Student: The target is the large polyvalent protein associated domain-containing protein from Lachnospiraceae.

Target sequence: MITTEELKKVEGNYFEVLQTGAFAVTLRSKNTGHYWHLIEREYPTFRHFVIYHKHNDSDEYHTQGTACNLTEAVSGIKSHDEFQMNGRKKVWKGKGRI

Starting antibody Fv: VH: EVQLVESGGGLVQPGGSLRLSCAASGFSIRFTYMHWVRQAPGKGLEWVGWISAFFGLTDYADSVKGRFTISADTSKNTAYLQMNSLRAEDTAVYYCAREDFPKMYWGQGTLVTVSS VL: DIQMTQSPSSLSASVGDRVTITCRASQDIRFVLAWYQQKPGKAPKLLIYSASYLESGVPSRFSGSGSGTDFTLTISSLQPEDFATYYCQQDLDLLLTFGQGTKVEIK

Predicted complex (target, then binder):
Amino acid sequence: MITTEELKKVEGNYFEVLQTGAFAVTLRSKNTGHYWHLIEREYPTFRHFVIYHKHNDSDEYHTQGTACNLTEAVSGIKSHDEFQMNGRKKVWKGKGRI
Amino acid sequence: EVQLVESGGGLVQPGGSLRLSCAASGFSIRFTYMHWVRQAPGKGLEWVGWISAFFGLTDYADSVKGRFTISADTSKNTAYLQMNSLRAEDTAVYYCAREDFPKMYWGQGTLVTVSS
Amino acid sequence: DIQMTQSPSSLSASVGDRVTITCRASQDIRFVLAWYQQKPGKAPKLLIYSASYLESGVPSRFSGSGSGTDFTLTISSLQPEDFATYYCQQDLDLLLTFGQGTKVEIK
Repeated sequence: MITTEELKKVEGNYFEVLQTGAFAVTLRSKNTGHYWHLIEREYPTFRHFVIYHKHNDSDEYHTQGTACNLTEAVSGIKSHDEFQMNGRKKVWKGKGRI
Repeated sequence: EVQLVESGGGLVQPGGSLRLSCAASGFSIRFTYMHWVRQAPGKGLEWVGWISAFFGLTDYADSVKGRFTISADTSKNTAYLQMNSLRAEDTAVYYCAREDFPKMYWGQGTLVTVSS
Repeated sequence: DIQMTQSPSSLSASVGDRVTITCRASQDIRFVLAWYQQKPGKAPKLLIYSASYLESGVPSRFSGSGSGTDFTLTISSLQPEDFATYYCQQDLDLLLTFGQGTKVEIK
């Protein structure tokens, strides 16, 4: 179950929380404006998140992989945002990351 | 008691359309992921797609994208599968299923036959 | 997509035999695997969820094991009512995939 404390960590200054359920959350990155749907799967001894992504409100969601925990999921989204902001070019080190 | 009852199956010609219903009771489909799964005669199980009514999301198998649409009417507690541009290979028993991770709950299925 | 390869495709066994069915995932699915029994004209019936947990009302002669990519369903002493087709199913990512099925015939 995604807790209020976890959502506050995710929500911070980076995400707008659009909708929350007991085991899923819809987020919008304030950096790229992209939409993310994270689905928590927990049982019996593992927790992981299924990650869906779209660029625009009118697009369809597509799977973007999984993560072992919420911190890893958020880190993956931020890394993806940095890639998008750099025009999908390989960047050795760059400004505009975040 | 959780129950899922599919209906709307029947005989349809290739290129035709058919709408299936999945009436749910014992839970609210609004807060769950609802799946459609089909089984061609003598064959195995094939996932068709899912819907989350609360989040407004769907996903589909490649074999049906662009032809099939899953929807839900939460006031009737019913999910729907709209099938367009039907082909002979779409002939199958269609099941709806409730995702209650880590378990799935299945209906009894409805037969769709696509034949001239 | 995650592909599930099930073997054997069919088997024949006598009442009382120990039966083993295997399922292999094309990638790591941890423990997110279910086993179903299906009889002709019926919906699949859940036997095992999360690789090894027995569903309520399922006889204890059924058991599941494995994790990661390799999974096994075992029937410790086959009974006449176990004549059916068995399927594995993964649900790691809501993109459900199923094994091809194993038909168990009783001699």

Tutor: All structures and outcomes here are computed rather than measured, with each effect judged by comparing predicted interfaces.

Student: Numbering each chain sequentially, the first step swaps heavy Phe54 to Tyr. The Phe touches target Gln19 and makes a backbone hydrogen bond to it. What happens?

Tutor: The swap is predicted to improve binding, so this variant becomes the parent, the design that later swaps build on. Tyr keeps both contacts, touches target Thr20 and hydrogen-bonds to its backbone, which probably explains the gain.

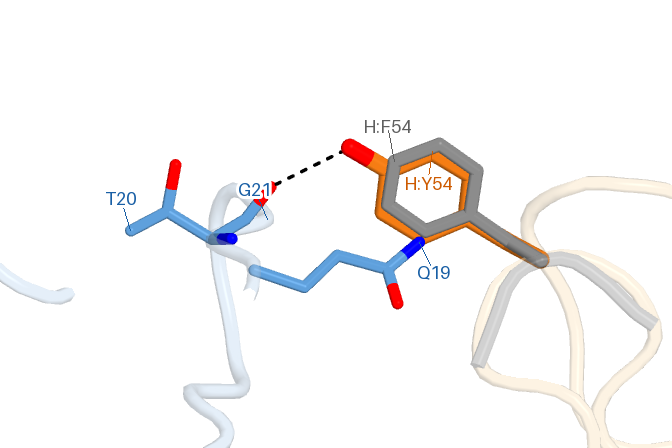
Heavy Phe54 to Tyr, with the old side chain gray, the new one orange and target Gln19, Thr20 and Gly21 blue. Here and below, any dashes link polar atoms that lie close in one sampled model; the text follows the consensus of the predictions, so the two can differ.

Student: Heavy Tyr33 hydrogen-bonds to target His37 and rests against Ile39. What about Tyr33 to Trp?

Tutor: That variant is far less likely to bind, by the model. No reliable binding arrangement emerges, perhaps because the double ring is too bulky here.

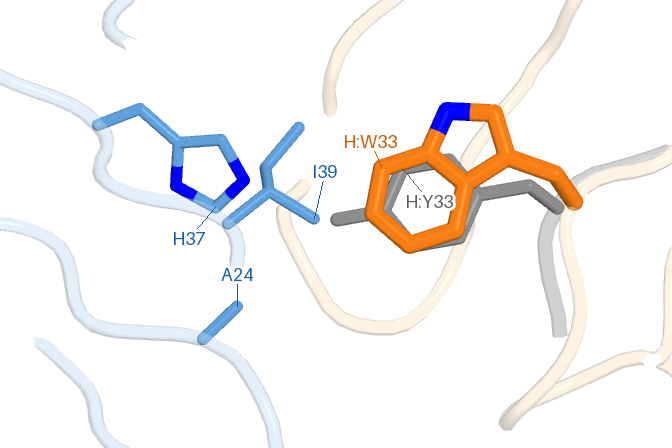
Heavy Tyr33 to Trp, overlaid on the parent's pose, with target Ala24, His37 and Ile39.

Student: And heavy Phe55 to Thr? The ring lies against target Gln19, Thr20, Ala24, Val25 and His37.

Tutor: It underperforms badly in silico, and the antibody cannot be placed with confidence. Thr is probably too small and polar to cover the patch of strands that Phe spans.

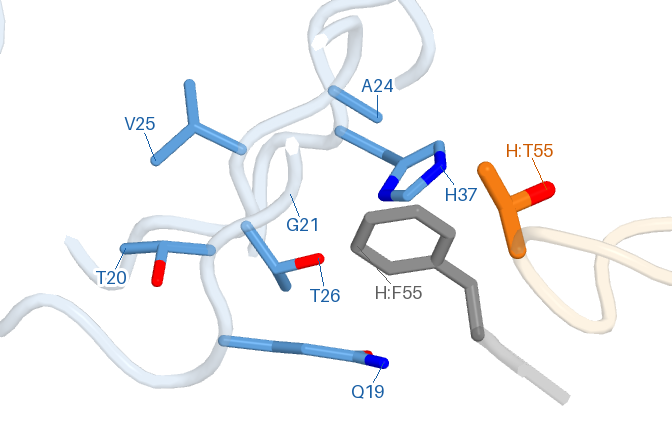
Heavy Phe55 to Thr amid target Gln19, Thr20, Ala24, Val25 and His37.

Student: In CDR-L3, light Asp93 touches target Val50. How does Asp93 to Leu fare?

Tutor: It is predicted to impair binding severely, leaving no dependable structure of the complex. Leucine would ordinarily suit a valine neighbor, so that contact doesn't explain the result.

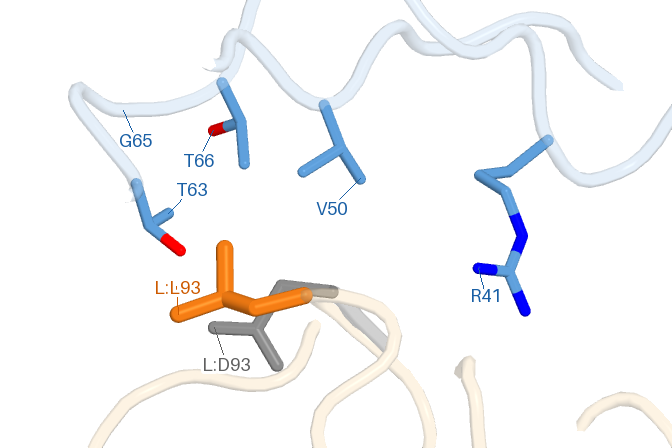
Light Asp93 to Leu near target Arg41, Val50, Thr63, Gly65 and Thr66.

Student: Light Phe31, in CDR-L1, leans on target Phe46. What does Phe31 to Arg do?

Tutor: Predicted binding is essentially unchanged, and the parent stays. Arg only grazes Phe46, and some contacts elsewhere drop away, including light Leu92's backbone hydrogen bond to target His48. The pairing of the two rings seems dispensable.

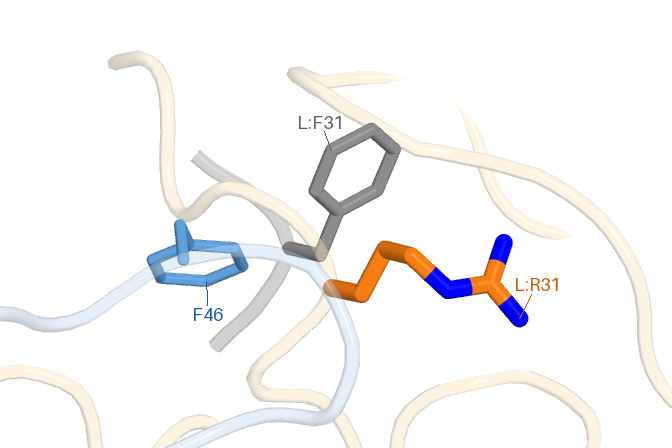
Light Phe31 to Arg beside target Phe46.

Student: Light Asp91 forms a salt bridge and a backbone hydrogen bond with target Arg41. What comes of Asp91 to Tyr?

Tutor: By the model, binding becomes much less likely, and the antibody's position is uncertain. Tyr removes the negative charge and adds a large ring, and either change could be responsible.

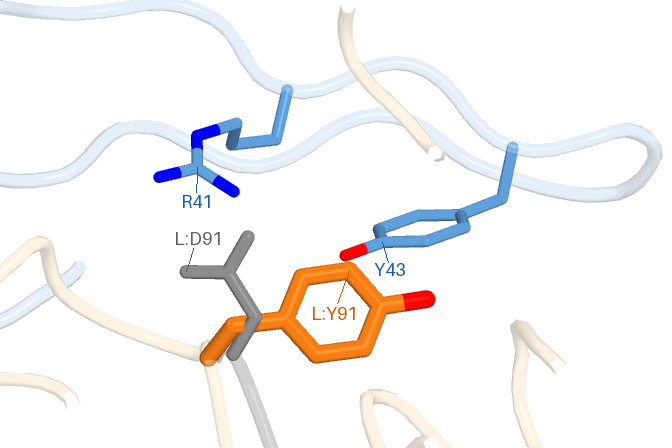
Light Asp91 to Tyr with target Arg41 and Tyr43.

Student: Next door, light Leu92 touches target His48 and makes a backbone hydrogen bond to it. How about Leu92 to His?

Tutor: This one underperforms the parent in silico. His keeps both contacts and adds a hydrogen bond to target Thr66, but light Asp93 loses target Val50, and heavy Phe55 loses target Val25. The new bond may not repay the lost packing.

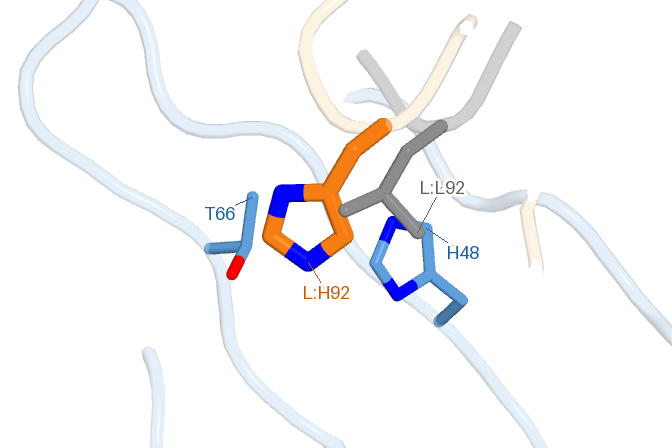
Light Leu92 to His with target His48 and Thr66.

Student: What about light Leu94 to Asn? In the parent, the Leu sits against target Ile39 and Arg41.

Tutor: The swap is predicted to diminish binding sharply, with no trustworthy placement on the target. A short polar amide is probably a poor partner for Ile39 and the hydrocarbon stem of Arg41.

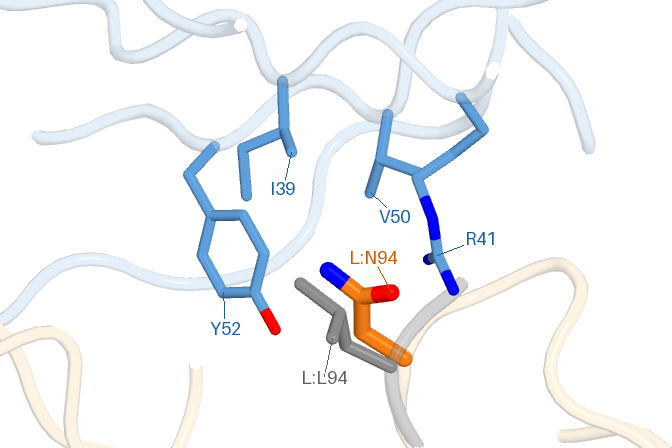
Light Leu94 to Asn, overlaid on the parent's pose, with target Ile39, Arg41, Val50 and Tyr52.

Student: The next step takes heavy Tyr33 to Ile. The Tyr still bonds to target His37 and touches Ile39. What is the result?

Tutor: It outperforms in silico and becomes the parent. Ile gives up the hydrogen bond but stays against Ile39. Heavy Phe55 gains target Gly21 and heavy Leu57 gains target Tyr52, although heavy Tyr54 and light Asp93 lose some packing. Taken with the Trp result, this suggests that a compact hydrophobic residue lets its neighbors settle more comfortably.

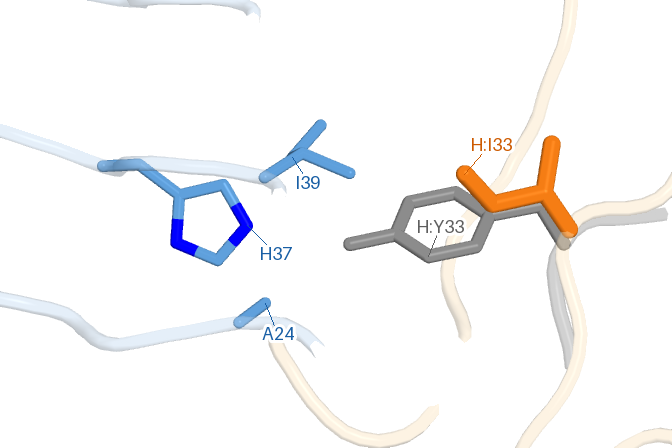
Heavy Tyr33 to Ile near target Ala24, His37 and Ile39.

Student: Heavy Leu57 now contacts target His37, Tyr52 and Tyr61. What follows from Leu57 to Tyr?

Tutor: Binding is predicted to be greatly impaired, and no convincing complex forms. A rigid ring may not fit among the target's own rings.

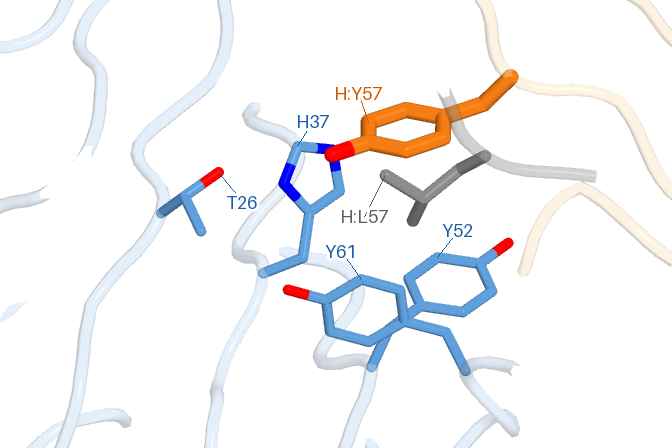
Heavy Leu57 to Tyr among target Thr26, His37, Tyr52 and Tyr61.

Student: And heavy Tyr54 to His? The Tyr touches target Gln19 and has hydrogen bonds to it and to Thr20's backbone.

Tutor: The variant is less likely to bind, by the model. His merely brushes target Gln19, Thr20 and Gly21, and both bonds disappear. Its smaller, more polar ring probably sits less snugly on Gln19 than either Phe or Tyr does.

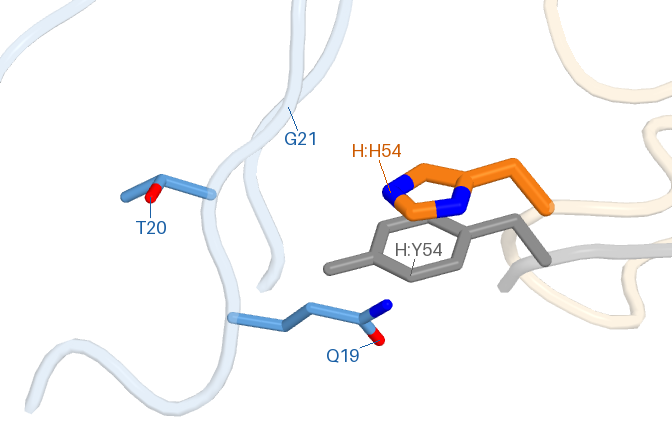
Heavy Tyr54 to His beside target Gln19, Thr20 and Gly21.

Student: Heavy Phe55 covers target Gln19 through Gly21, plus Ala24, Val25 and His37. What does Phe55 to Glu bring?

Tutor: It underperforms by a wide margin in silico. Glu shifts toward target Ala22 and Phe23, bonding to their backbones and leaving Val25 and His37. It makes a backbone hydrogen bond to target Gln19, but heavy Tyr54 loses its hold on Gln19 and Thr20. As with Thr, a polar side chain seems unable to replace the broad hydrophobic ring.

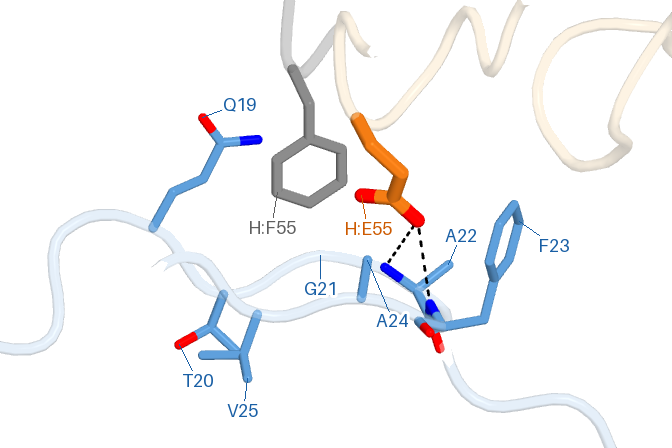
Heavy Phe55 to Glu along target Gln19 through Val25.

Student: In CDR-H3, heavy Phe101 lies against target Arg41, Tyr43 and His48. How does Phe101 to Ser compare?

Tutor: It is about as likely to bind, by the model, so the parent keeps Phe. Ser still touches Tyr43 and hydrogen-bonds to the backbone of target Glu42, while heavy Pro102 and light Ser50 reach target Pro44. These gains may offset the missing ring.

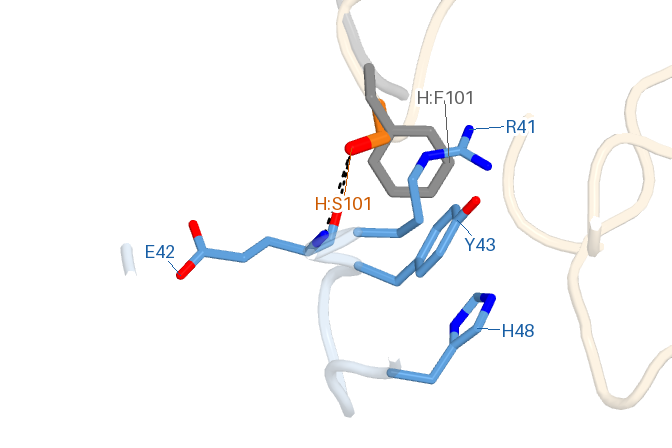
Heavy Phe101 to Ser with target Arg41, Glu42, Tyr43 and His48.

Student: What about heavy Leu57 to Lys, where the Leu meets target His37, Tyr52 and Tyr61?

Tutor: That is predicted to diminish binding greatly, and the complex is too uncertain to read. Burying a charge among those rings is probably costly. With Tyr also disfavored, the site appears to prefer a medium-sized, nonpolar residue.

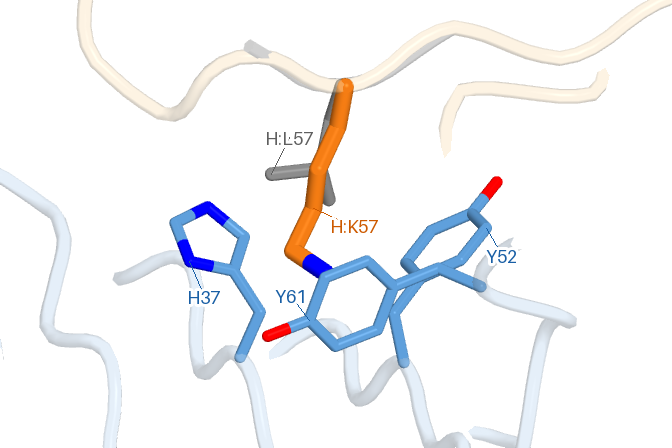
Heavy Leu57 to Lys, overlaid on the parent's pose, with target His37, Tyr52 and Tyr61.

Student: Light Val32, in CDR-L1, makes only glancing contact with target His48. What happens with Val32 to Ala?

Tutor: The swap is predicted to boost binding and is carried into the parent. Ala nestles against target Tyr43, light Asp91 gains hydrogen bonds to that tyrosine, and light Ser50 meets target Pro44. In exchange, Asp91 loses its salt bridge to target Arg41, and heavy Leu57 and Asp59 lose packing against target Tyr52. The smaller side chain probably makes room for Tyr43.

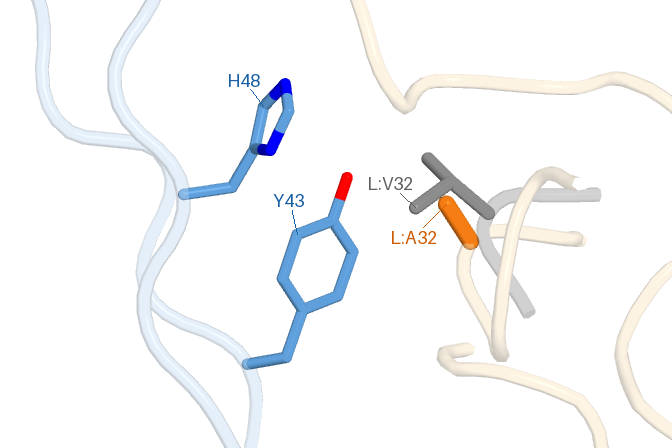
Light Val32 to Ala near target Tyr43 and His48.

Student: With light Ala32 against target Tyr43, what does Ala32 to Ile do?

Tutor: In silico, it falls far below the parent. Ile contacts target Phe46 instead. Heavy Phe101 loses target Glu42 and Tyr43, and light Ser50 loses target Pro44, though heavy Ile33 and Asp59 gain some packing. The order of Ala, then Val, then Ile suggests that bulk here crowds Tyr43 out.

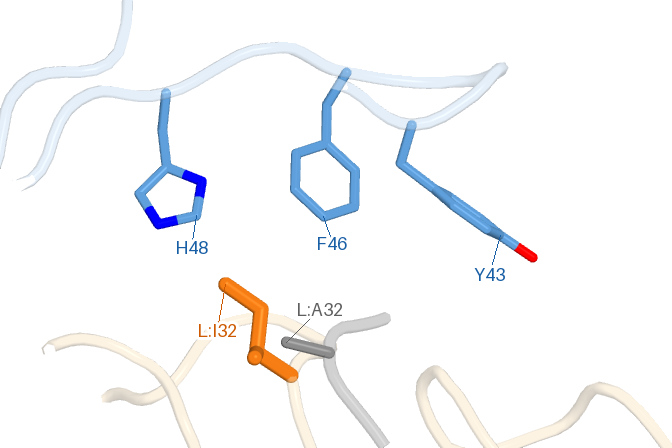
Light Ala32 to Ile with target Tyr43, Phe46 and His48.

Student: Which design ranks highest overall?

Tutor: The one combining heavy Phe54 to Tyr, heavy Tyr33 to Ile and light Val32 to Ala. By the model, it is far more likely to bind than the start, and its interface is predicted with confidence.

Its sequence: VH: EVQLVESGGGLVQPGGSLRLSCAASGFSIRFTIMHWVRQAPGKGLEWVGWISAYFGLTDYADSVKGRFTISADTSKNTAYLQMNSLRAEDTAVYYCAREDFPKMYWGQGTLVTVSS VL: DIQMTQSPSSLSASVGDRVTITCRASQDIRFALAWYQQKPGKAPKLLIYSASYLESGVPSRFSGSGSGTDFTLTISSLQPEDFATYYCQQDLDLLLTFGQGTKVEIK

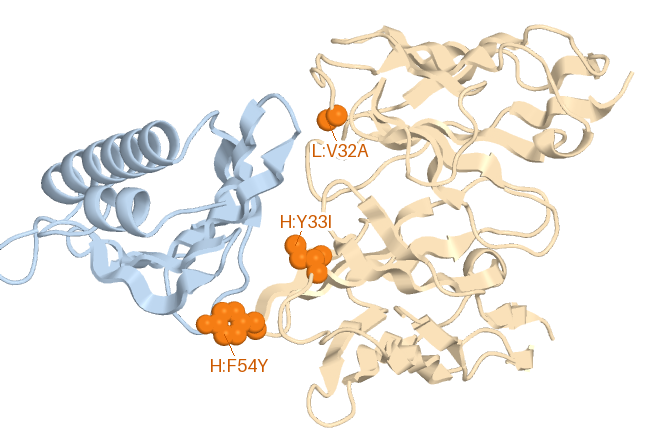
The whole final complex, with the target pale blue, the binder pale orange and side chains that differ from the start as orange spheres.

Student: So what does this target want from a binder?

Tutor: The predictions favor a largely hydrophobic CDR-H2 on the target's strands. That means heavy Tyr54 bonding to target Gln19 and Thr20, heavy Phe55 spread over the patch around target Ala24, and heavy Leu57 against target His37 and Tyr61.

On the light chain, they favor nonpolar Leu92 by target His48, nonpolar Leu94 by target Ile39, and Asp91 hydrogen-bonding to target Arg41 and Tyr43. Light Asp93 is preferred to Leu for unclear reasons. The smallest residues tried do best at heavy 33 and light 32, while light 31 and heavy 101 each tolerate the polar replacement tried.

They argue against bulk at heavy 33, heavy 57, light 32 and light 91, and against polar replacements at heavy 55, heavy 57, light 92 and light 94, even when a new hydrogen bond comes with the swap.